# Reading a nanobody interface on a HigB toxin

The target is a HigB family toxin from a type II toxin-antitoxin system of a Verrucomicrobiota bacterium. The site on it is mostly strand, with adjoining helix and loop, and mixes basic and hydrophobic side chains.

Target sequence: MRIIKEKFLRDSAEQYPKAAKYLAAWVKTVRSAAWRNLTEVRAAYPSADMVQAASKKPVIVFNVCGNTYRLIVAMHFNRQTAYTLRFLTHAEYTKDTWKDEL

Starting nanobody: QVQLVETGGGLVQAGGSLRLSCATSGFTLSNSDPGWYRQAPGKERELVASIYDGVPPNYADSVKGRFTISRDNAKNTISLEMNSLKPDDTAVYYCNIIDIANNLTDNWGQGTQVTVSS

A model of the two together, with the target as the first chain:
């Protein structure tokens, strides 16, 4: 799949070095993937969850370094494209303010 | 207002060529993910091609090597050059743009008919 705004992930890894290995592996996995639905995503990332933002846009939430961070991605399966939207600490994620921004 | 206007459709013989163009207005094309879709009668709409700066263009397997997507951010246009056309390419072709700067807003043109005769 194409990854849009991949630089955002490199910047996130620079800000949160603990996540750097996970994010590098995530990029490699997604680039080589041809996922068609959430079921196929969850085959690779069992804890991935679909959440609806305030705009009613569905997003996929990935757990990074266990429970420490969350990566928020919009996946457009029929375009084979992943849009990187947010990289959050657990505390930022649980406030839910990111849902109102999306 | 966001507007997408497709042009360049028509009737062409198999093996021929067409160039589709999508004139865009009401948003910044340089911060978007433009694409072309098509829908044949009785079929689901399918992605034909998409383009984003710094990322290789994506093509449907059925059009690889025959179709070329391009964009001109200064002219606010997206183009699809279609070569070696086949009867199976007959469809309504839609310009579609994801406006990344505006919360991934999905924008569609009204479509242009392409008919490929044998």
């Amino acid at each position: 799949m194409r990854i849009i705004k991949e630089k955002f992930l490199r910047d996130s890894a620079e800000q949160y070095p603990k996540a750097a290995k996970y994010l590098a592996a995530w990029v490699k996995t997604v680039r080589s993937a041809a996922w068609r639905n959430l079921t196929e995503v969850r085959a690779a990332y069992p804890s991935a969850d679909m959440v609806q933002a305030a705009s009613k846009k569905p997003v996929i939430v990935f757990n990074v370094c266990g429970n420490t961070y969350r990566l928020i991605v919009a996946m457009h399966f029929n375009r084979q494209t992943a849009y990187t939207l947010r990289f959050l600490t657990h505390a930022e994620y649980t406030k839910d303010t990111w849902k109102d921004e999306l | 207002q966001v507007q997408l206007v497709e042009t360049g459709g028509g009737l062409v013989q198999a093996g021929g060529s067409l160039r589709l163009s999508c004139a865009t207005s009401g948003f910044t094309l340089s911060n978007s993910d433009p694409g072309w879709y098509r829908q044949a009668p009785g079929k689901e709409r399918e992605l034909v091609a998409s383009i984003y700066d710094g990322v290789p263009p994506n093509y449907a397997d059925s059009v690889k090597g025959r179709f070329t997507i391009s964009r001109d951010n200064a002219k606010n246009t997206i183009s699809l050059e279609m070569n070696s056309l086949k009867p199976d390419d007959t469809a309504v072709y839609y310009c579609n743009i994801i406006d990344i700067a505006n919360n991934l807003t999905d924008n569609w043109g009204q479509g242009t008919q392409v008919t490929v005769s044998s």

Numbering runs sequentially along each chain, without an antibody scheme. Nothing here is measured; every structure and outcome is a prediction. Each variant mutates the incumbent, the best nanobody so far, and is compared with it.

## Variant 1

Problem: Aspartate goes in place of Asn31, a CDR1 residue that grazes target Lys5. Is it correct to expect this variant to outperform the incumbent?

Solution: Correct; predicted binding improves, and the mutation is kept. Asp31 forms a salt bridge with target Lys5, probably because it adds a complementary charge at nearly the same size.

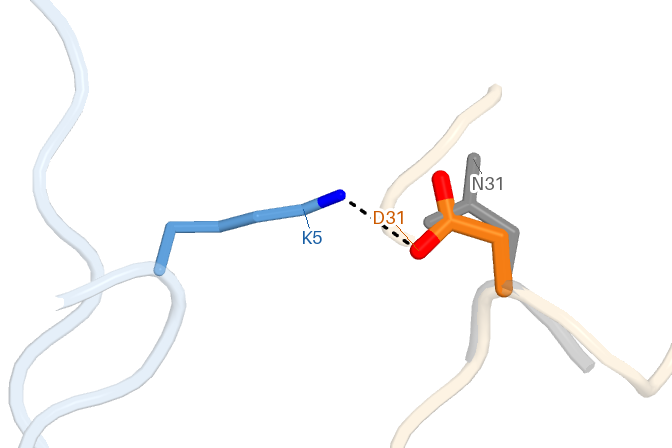
Aspartate in place of Asn31 beside target Lys5, with the old side chain gray, the new one orange and the target blue. Dashes in these pictures mark polar contacts in a single prediction; the text counts only contacts that most of the models share.

## Variant 2

Problem: Glutamate goes in place of Gly35 (CDR1), which brushes target Arg79, and glutamine in place of Asn96 (CDR3), which hydrogen-bonds to it. Does the hold on the target change?

Solution: Yes, the predicted hold is far weaker, and no reliable pose emerges. The larger side chains may crowd the arginine, but their effects cannot be separated.

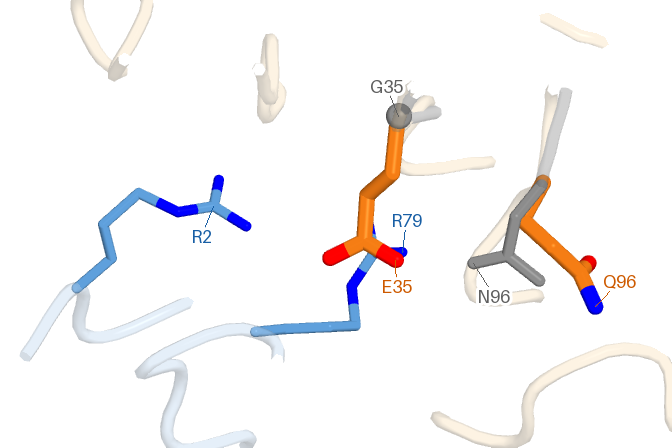
Glu35 and Gln96, laid onto the earlier pose, with target Arg2 and Arg79.

## Variant 3

Problem: Aspartate goes in place of Asn96, the hydrogen-bond partner of target Arg79. Is there cause for concern about binding?

Solution: Yes, binding is predicted to worsen sharply, with no dependable pose. An acid beside arginine looks attractive, but binder Asp33 already pairs with it, and this spot may need a short, neutral amide.

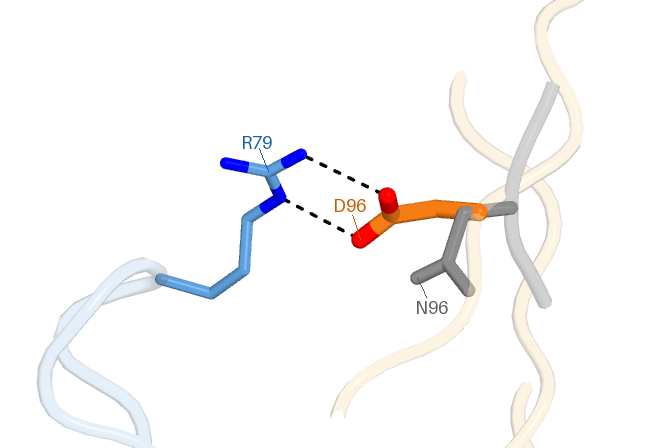
Aspartate in place of Asn96, with target Arg79.

## Variant 4

Problem: Tyrosine goes in place of Ile98 (CDR3), which lies against target Arg79 and Tyr83. Is this worth pursuing for binding?

Solution: No, modelled binding is much worse. Tyr98 keeps those neighbors and hydrogen-bonds to target His76, while binder Ile100 reaches target Lys57. However, binder Asn103 loses target Lys57 and Leu102, and binder Leu104 leaves target Tyr83, suggesting that the ring displaces CDR3.

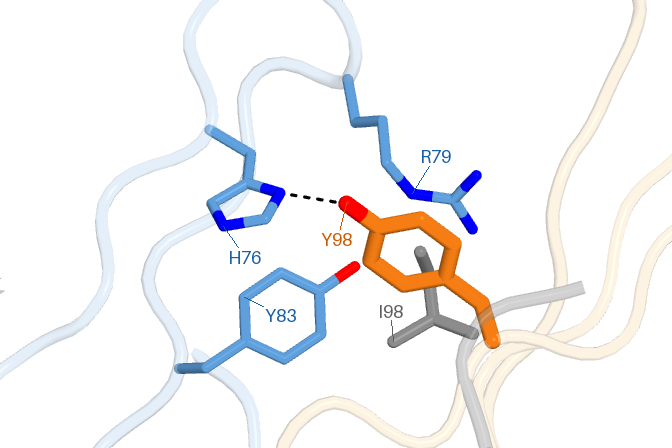
Tyrosine in place of Ile98, with target His76, Arg79 and Tyr83.

## Variant 5

Problem: Asparagine goes in place of Tyr52 (CDR2), which rests on target Ile4. Does the variant bind more tightly?

Solution: No, computed binding is far weaker, and its placement is uncertain. A small polar amide probably cannot cover the isoleucine as the aromatic ring does.

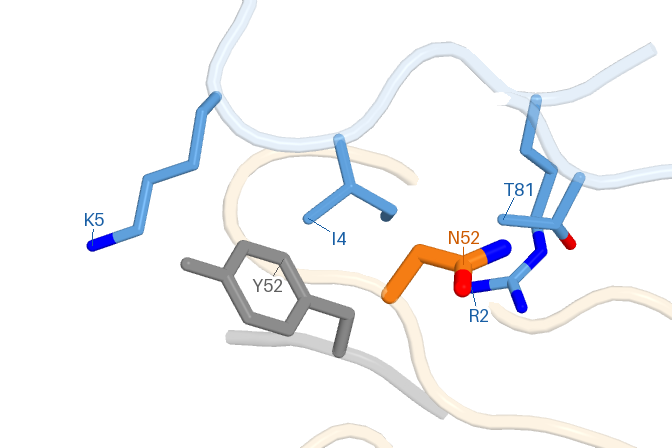
Asn52, laid onto the earlier pose, with target Arg2, Ile4, Lys5 and Thr81.

## Variant 6

Problem: Glutamate goes in place of Asp106 (CDR3), which has no steady target contact. Is it fair to say that this beats the incumbent?

Solution: It is; predicted binding improves, and Glu106 is carried forward. It makes no lasting contact either, so the contacts do not explain the gain.

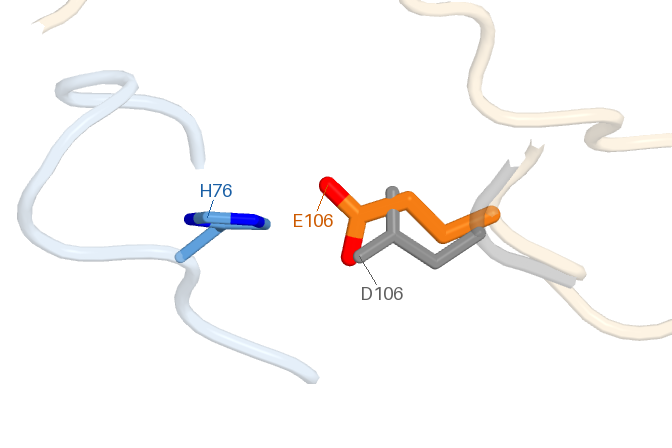
Glutamate in place of Asp106, with target His76.

## Variant 7

Problem: Tryptophan goes in place of Ser50 (CDR2), which hydrogen-bonds to target Arg2. Does the binder hold on any differently?

Solution: Yes, it is predicted to lose much of its hold. Trp50 gives up target Arg2 to lie against target Arg79 and hydrogen-bond to its backbone. Binder Asn103 gains a bond to the target Glu101 backbone, and binder Leu104 meets target Lys57. These additions apparently cannot replace a small hydroxyl fitted to the arginine.

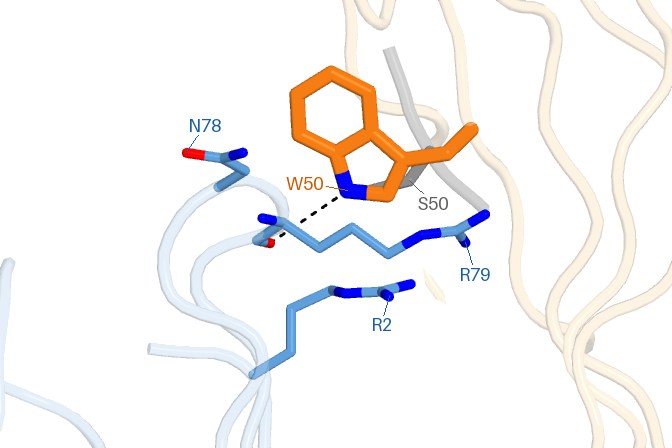
Tryptophan in place of Ser50, with target Arg2, Asn78 and Arg79.

## Variant 8

Problem: Valine goes in place of Leu104 (CDR3), which sits on target Tyr83 and Leu85. Should we worry about binding?

Solution: Yes, predicted binding falls steeply. Val104 touches the same residues, and binder Asn103 adds a hydrogen bond to the target Glu101 backbone. The contacts show no obvious cause, though shorter valine may fill this hydrophobic patch less well.

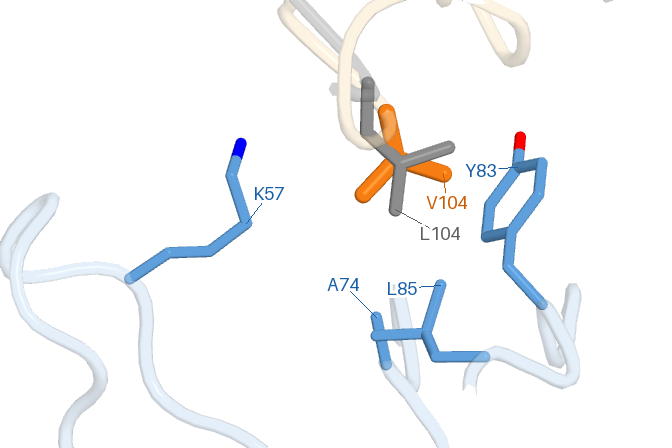
Valine in place of Leu104, with target Lys57, Ala74, Tyr83 and Leu85.

## Variant 9

Problem: Threonine goes in place of Asp33 (CDR1). The aspartate forms salt bridges with target Arg2 and Arg79, bonds to the latter through backbone, and both hydrogen-bonds to and leans on target Tyr83. Is the variant worth taking further?

Solution: No, it is expected to bind far worse. Thr33 keeps the hydrogen bonds and meets target Ile4, but the salt bridges vanish. Binder Ser50 loses target Arg2 and binder Leu47 loses target Arg79, while binder Tyr52 and Asn103 find new partners. The negative charge probably organizes both arginines.

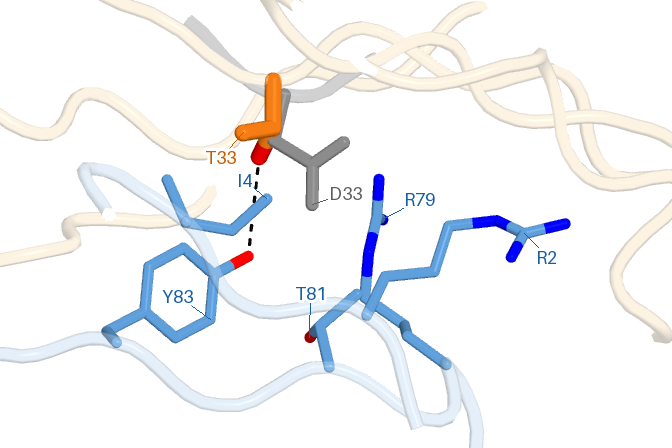
Threonine in place of Asp33, with target Arg2, Ile4, Arg79, Thr81 and Tyr83.

## Variant 10

Problem: Aspartate goes in place of Asn96 and tyrosine in place of Ile98. Both original residues contact target Arg79, and the isoleucine also touches target Tyr83. Is binding tighter?

Solution: No, it is predicted to be much weaker, without a credible pose. Each mutation fares badly alone, and neither rescues the other.

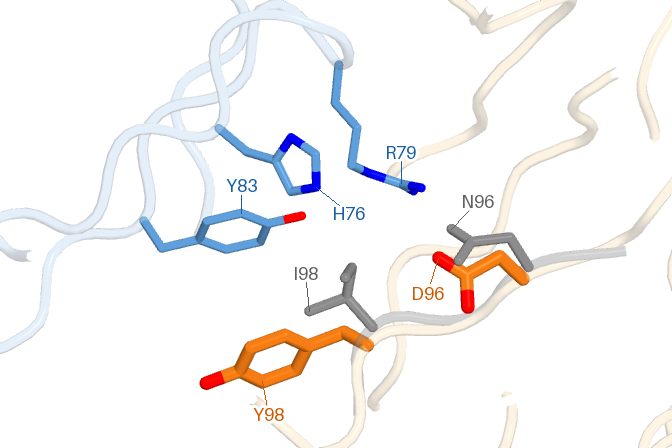
Asp96 and Tyr98, laid onto the earlier pose, with target His76, Arg79 and Tyr83.

## Variant 11

Problem: Phenylalanine goes in place of Leu29 (CDR1), which has no steady target contact, and leucine in place of Val55 (CDR2), which rests on target Arg2. Is it correct that the pair outperforms the incumbent?

Solution: Correct; modelled binding is better, and both mutations stay. Phe29 has no steady contact, and Leu55 only skims target Arg2, Ile3 and Ile4. The contacts offer little explanation, and neither mutation can be credited alone.

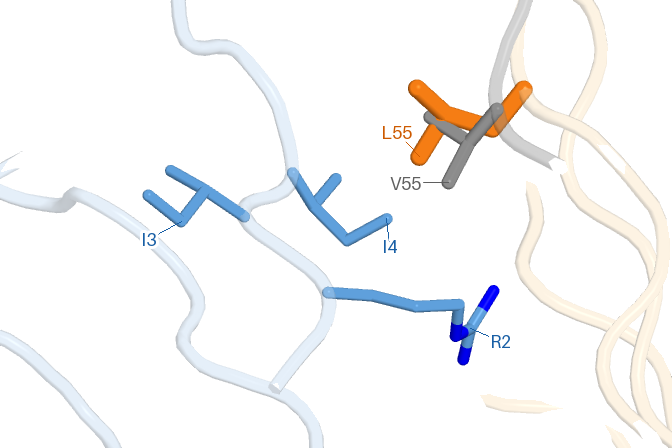
Leucine in place of Val55, with target Arg2, Ile3 and Ile4.

## Variant 12

Problem: Glutamate goes in place of Gly35, which grazes target Arg79, and valine in place of Ile98, which lies against target Arg79 and Tyr83. Does the grip change?

Solution: Yes, the predicted grip weakens greatly, leaving no trustworthy pose. Both variants containing Glu35 fare this way, which hints at crowding, but it is never tested alone.

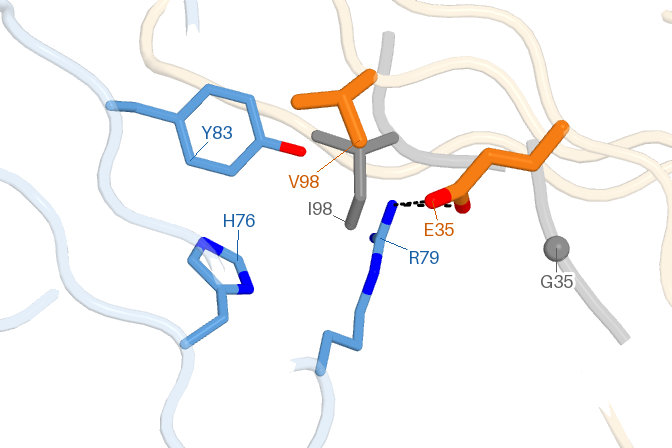
Glu35 and Val98, with target His76, Arg79 and Tyr83.

## Variant 13

Problem: Aspartate goes in place of Pro34 (CDR1), which lightly touches target Arg79. Is binding at risk?

Solution: No, predicted binding is about the same, so the incumbent stands. Asp34 also just brushes the arginine and forms no salt bridge, perhaps because it points the wrong way.

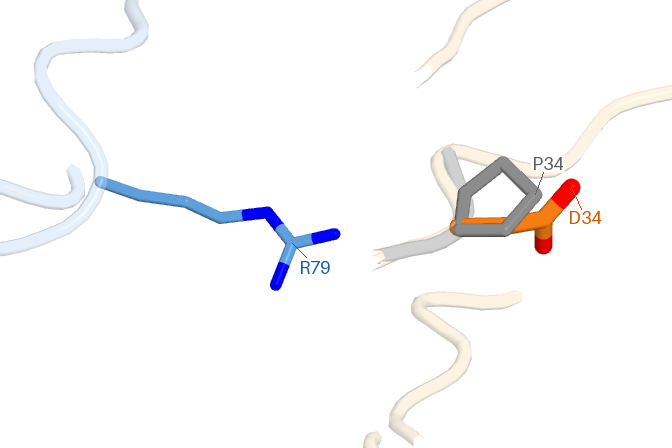
Aspartate in place of Pro34, with target Arg79.

## Variant 14

Problem: Leucine goes in place of Ile51 (CDR2), which has only a glancing contact with target Arg2. Does this merit pursuing?

Solution: No, computed binding is far worse, with no settled pose. So faint a contact cannot explain this; isoleucine may instead support its binder neighbors Ser50 and Tyr52.

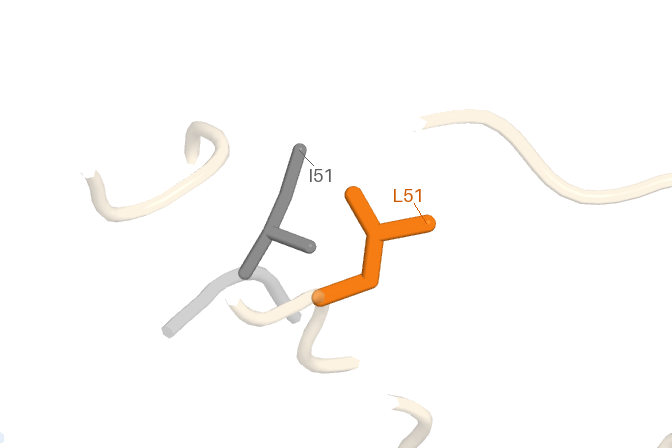
Leucine in place of Ile51, with no target residue close enough to draw.

## Variant 15

Problem: Glutamine goes in place of Asp33, partner of target Arg2, Arg79 and Tyr83, and tyrosine in place of Leu104, which covers target Tyr83 and Leu85. Does the variant bind more tightly?

Solution: No, predicted binding is far weaker, and no convincing pose appears. Lost charge at 33 or added bulk at 104 could be responsible.

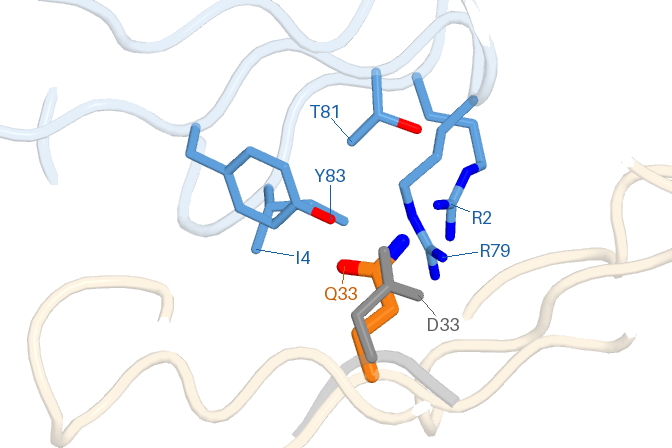
Gln33, laid onto the earlier pose, with target Arg2, Ile4, Arg79, Thr81 and Tyr83.

## Variant 16

Problem: Leucine goes in place of Ile98, which nestles against target Arg79 and Tyr83. Is it correct that this outperforms the incumbent?

Solution: Incorrect; it is predicted to underperform by a wide margin. Leu98 keeps both neighbors and adds target His76, while binder Asn103 bonds to the target Glu101 backbone. The contacts do not explain the loss, but every replacement tried here suggests that isoleucine's exact shape matters.

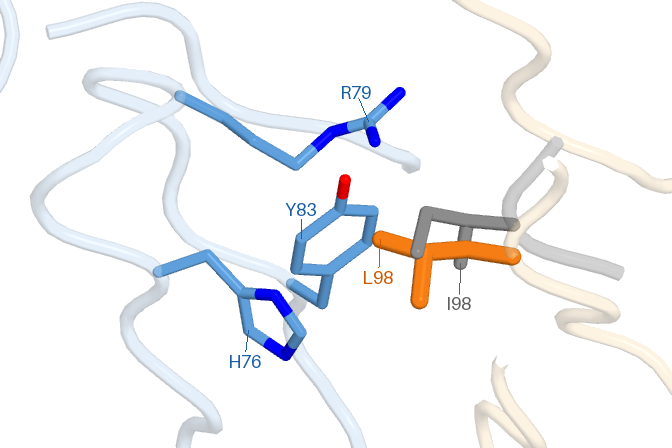
Leucine in place of Ile98, with target His76, Arg79 and Tyr83.

## Variant 17

Problem: Proline goes in place of Asp33, which engages target Arg2, Arg79 and Tyr83. Arginine goes in place of Asn103 (CDR3), which has a backbone hydrogen bond with target Lys57 and touches target Leu102. Does the hold differ?

Solution: Yes, the modelled hold is far weaker, with no reliable pose. Proline removes the acid, and arginine brings positive charge near a lysine; either could contribute.

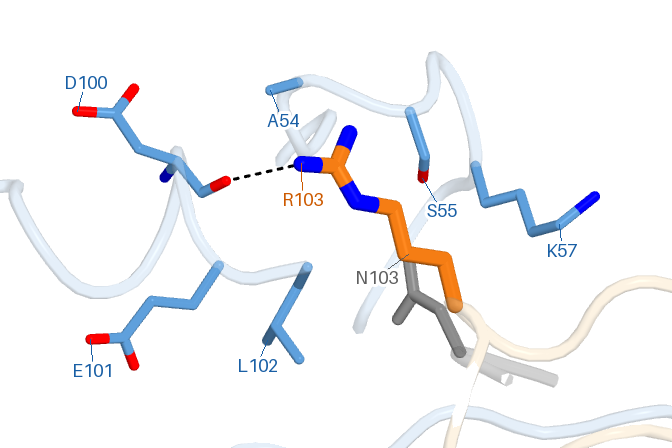
Arginine in place of Asn103, with target Ser55, Lys57, Glu101 and Leu102.

## What the target asks of a binder

The best design is variant 11, carrying Phe29, Asp31, Leu55 and Glu106. It is predicted to bind far better than the start, with moderate confidence in its interface.

Final nanobody: QVQLVETGGGLVQAGGSLRLSCATSGFTFSDSDPGWYRQAPGKERELVASIYDGLPPNYADSVKGRFTISRDNAKNTISLEMNSLKPDDTAVYYCNIIDIANNLTENWGQGTQVTVSS

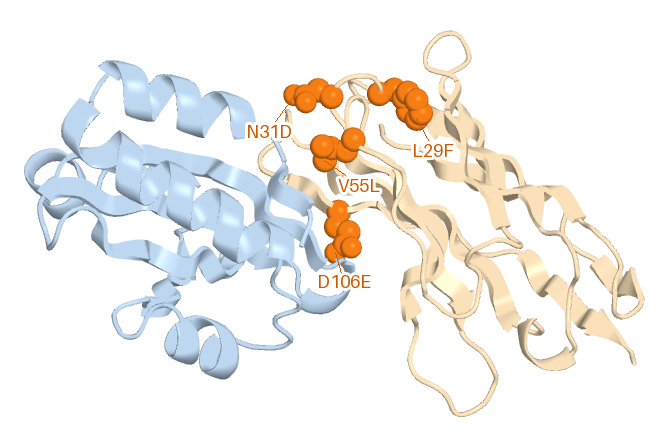
The final complex, with the target pale blue, the binder pale orange and the mutated side chains as orange spheres.

The predictions favor acids that reach the target's basic residues: binder Asp33 between target Arg2 and Arg79, and binder Asp31 beside target Lys5. They also favor small, neutral partners for those arginines, namely binder Ser50 and Asn96. Framework Tyr37 and Leu47 of the binder help enclose target Arg79, and binder Asn103 meets target Lys57.

The favored hydrophobic contacts depend on shape: binder Tyr52 on target Ile4, binder Ile98 and Ile100 on target Tyr83, and binder Leu104 on target Tyr83 and Leu85.

The predictions argue against neutralizing binder position 33, charging 96, enlarging 50, or making even conservative swaps at 51, 98 and 104. Additional contacts alone do not signal improvement, and the predicted gains all come from the margins, with the core left intact.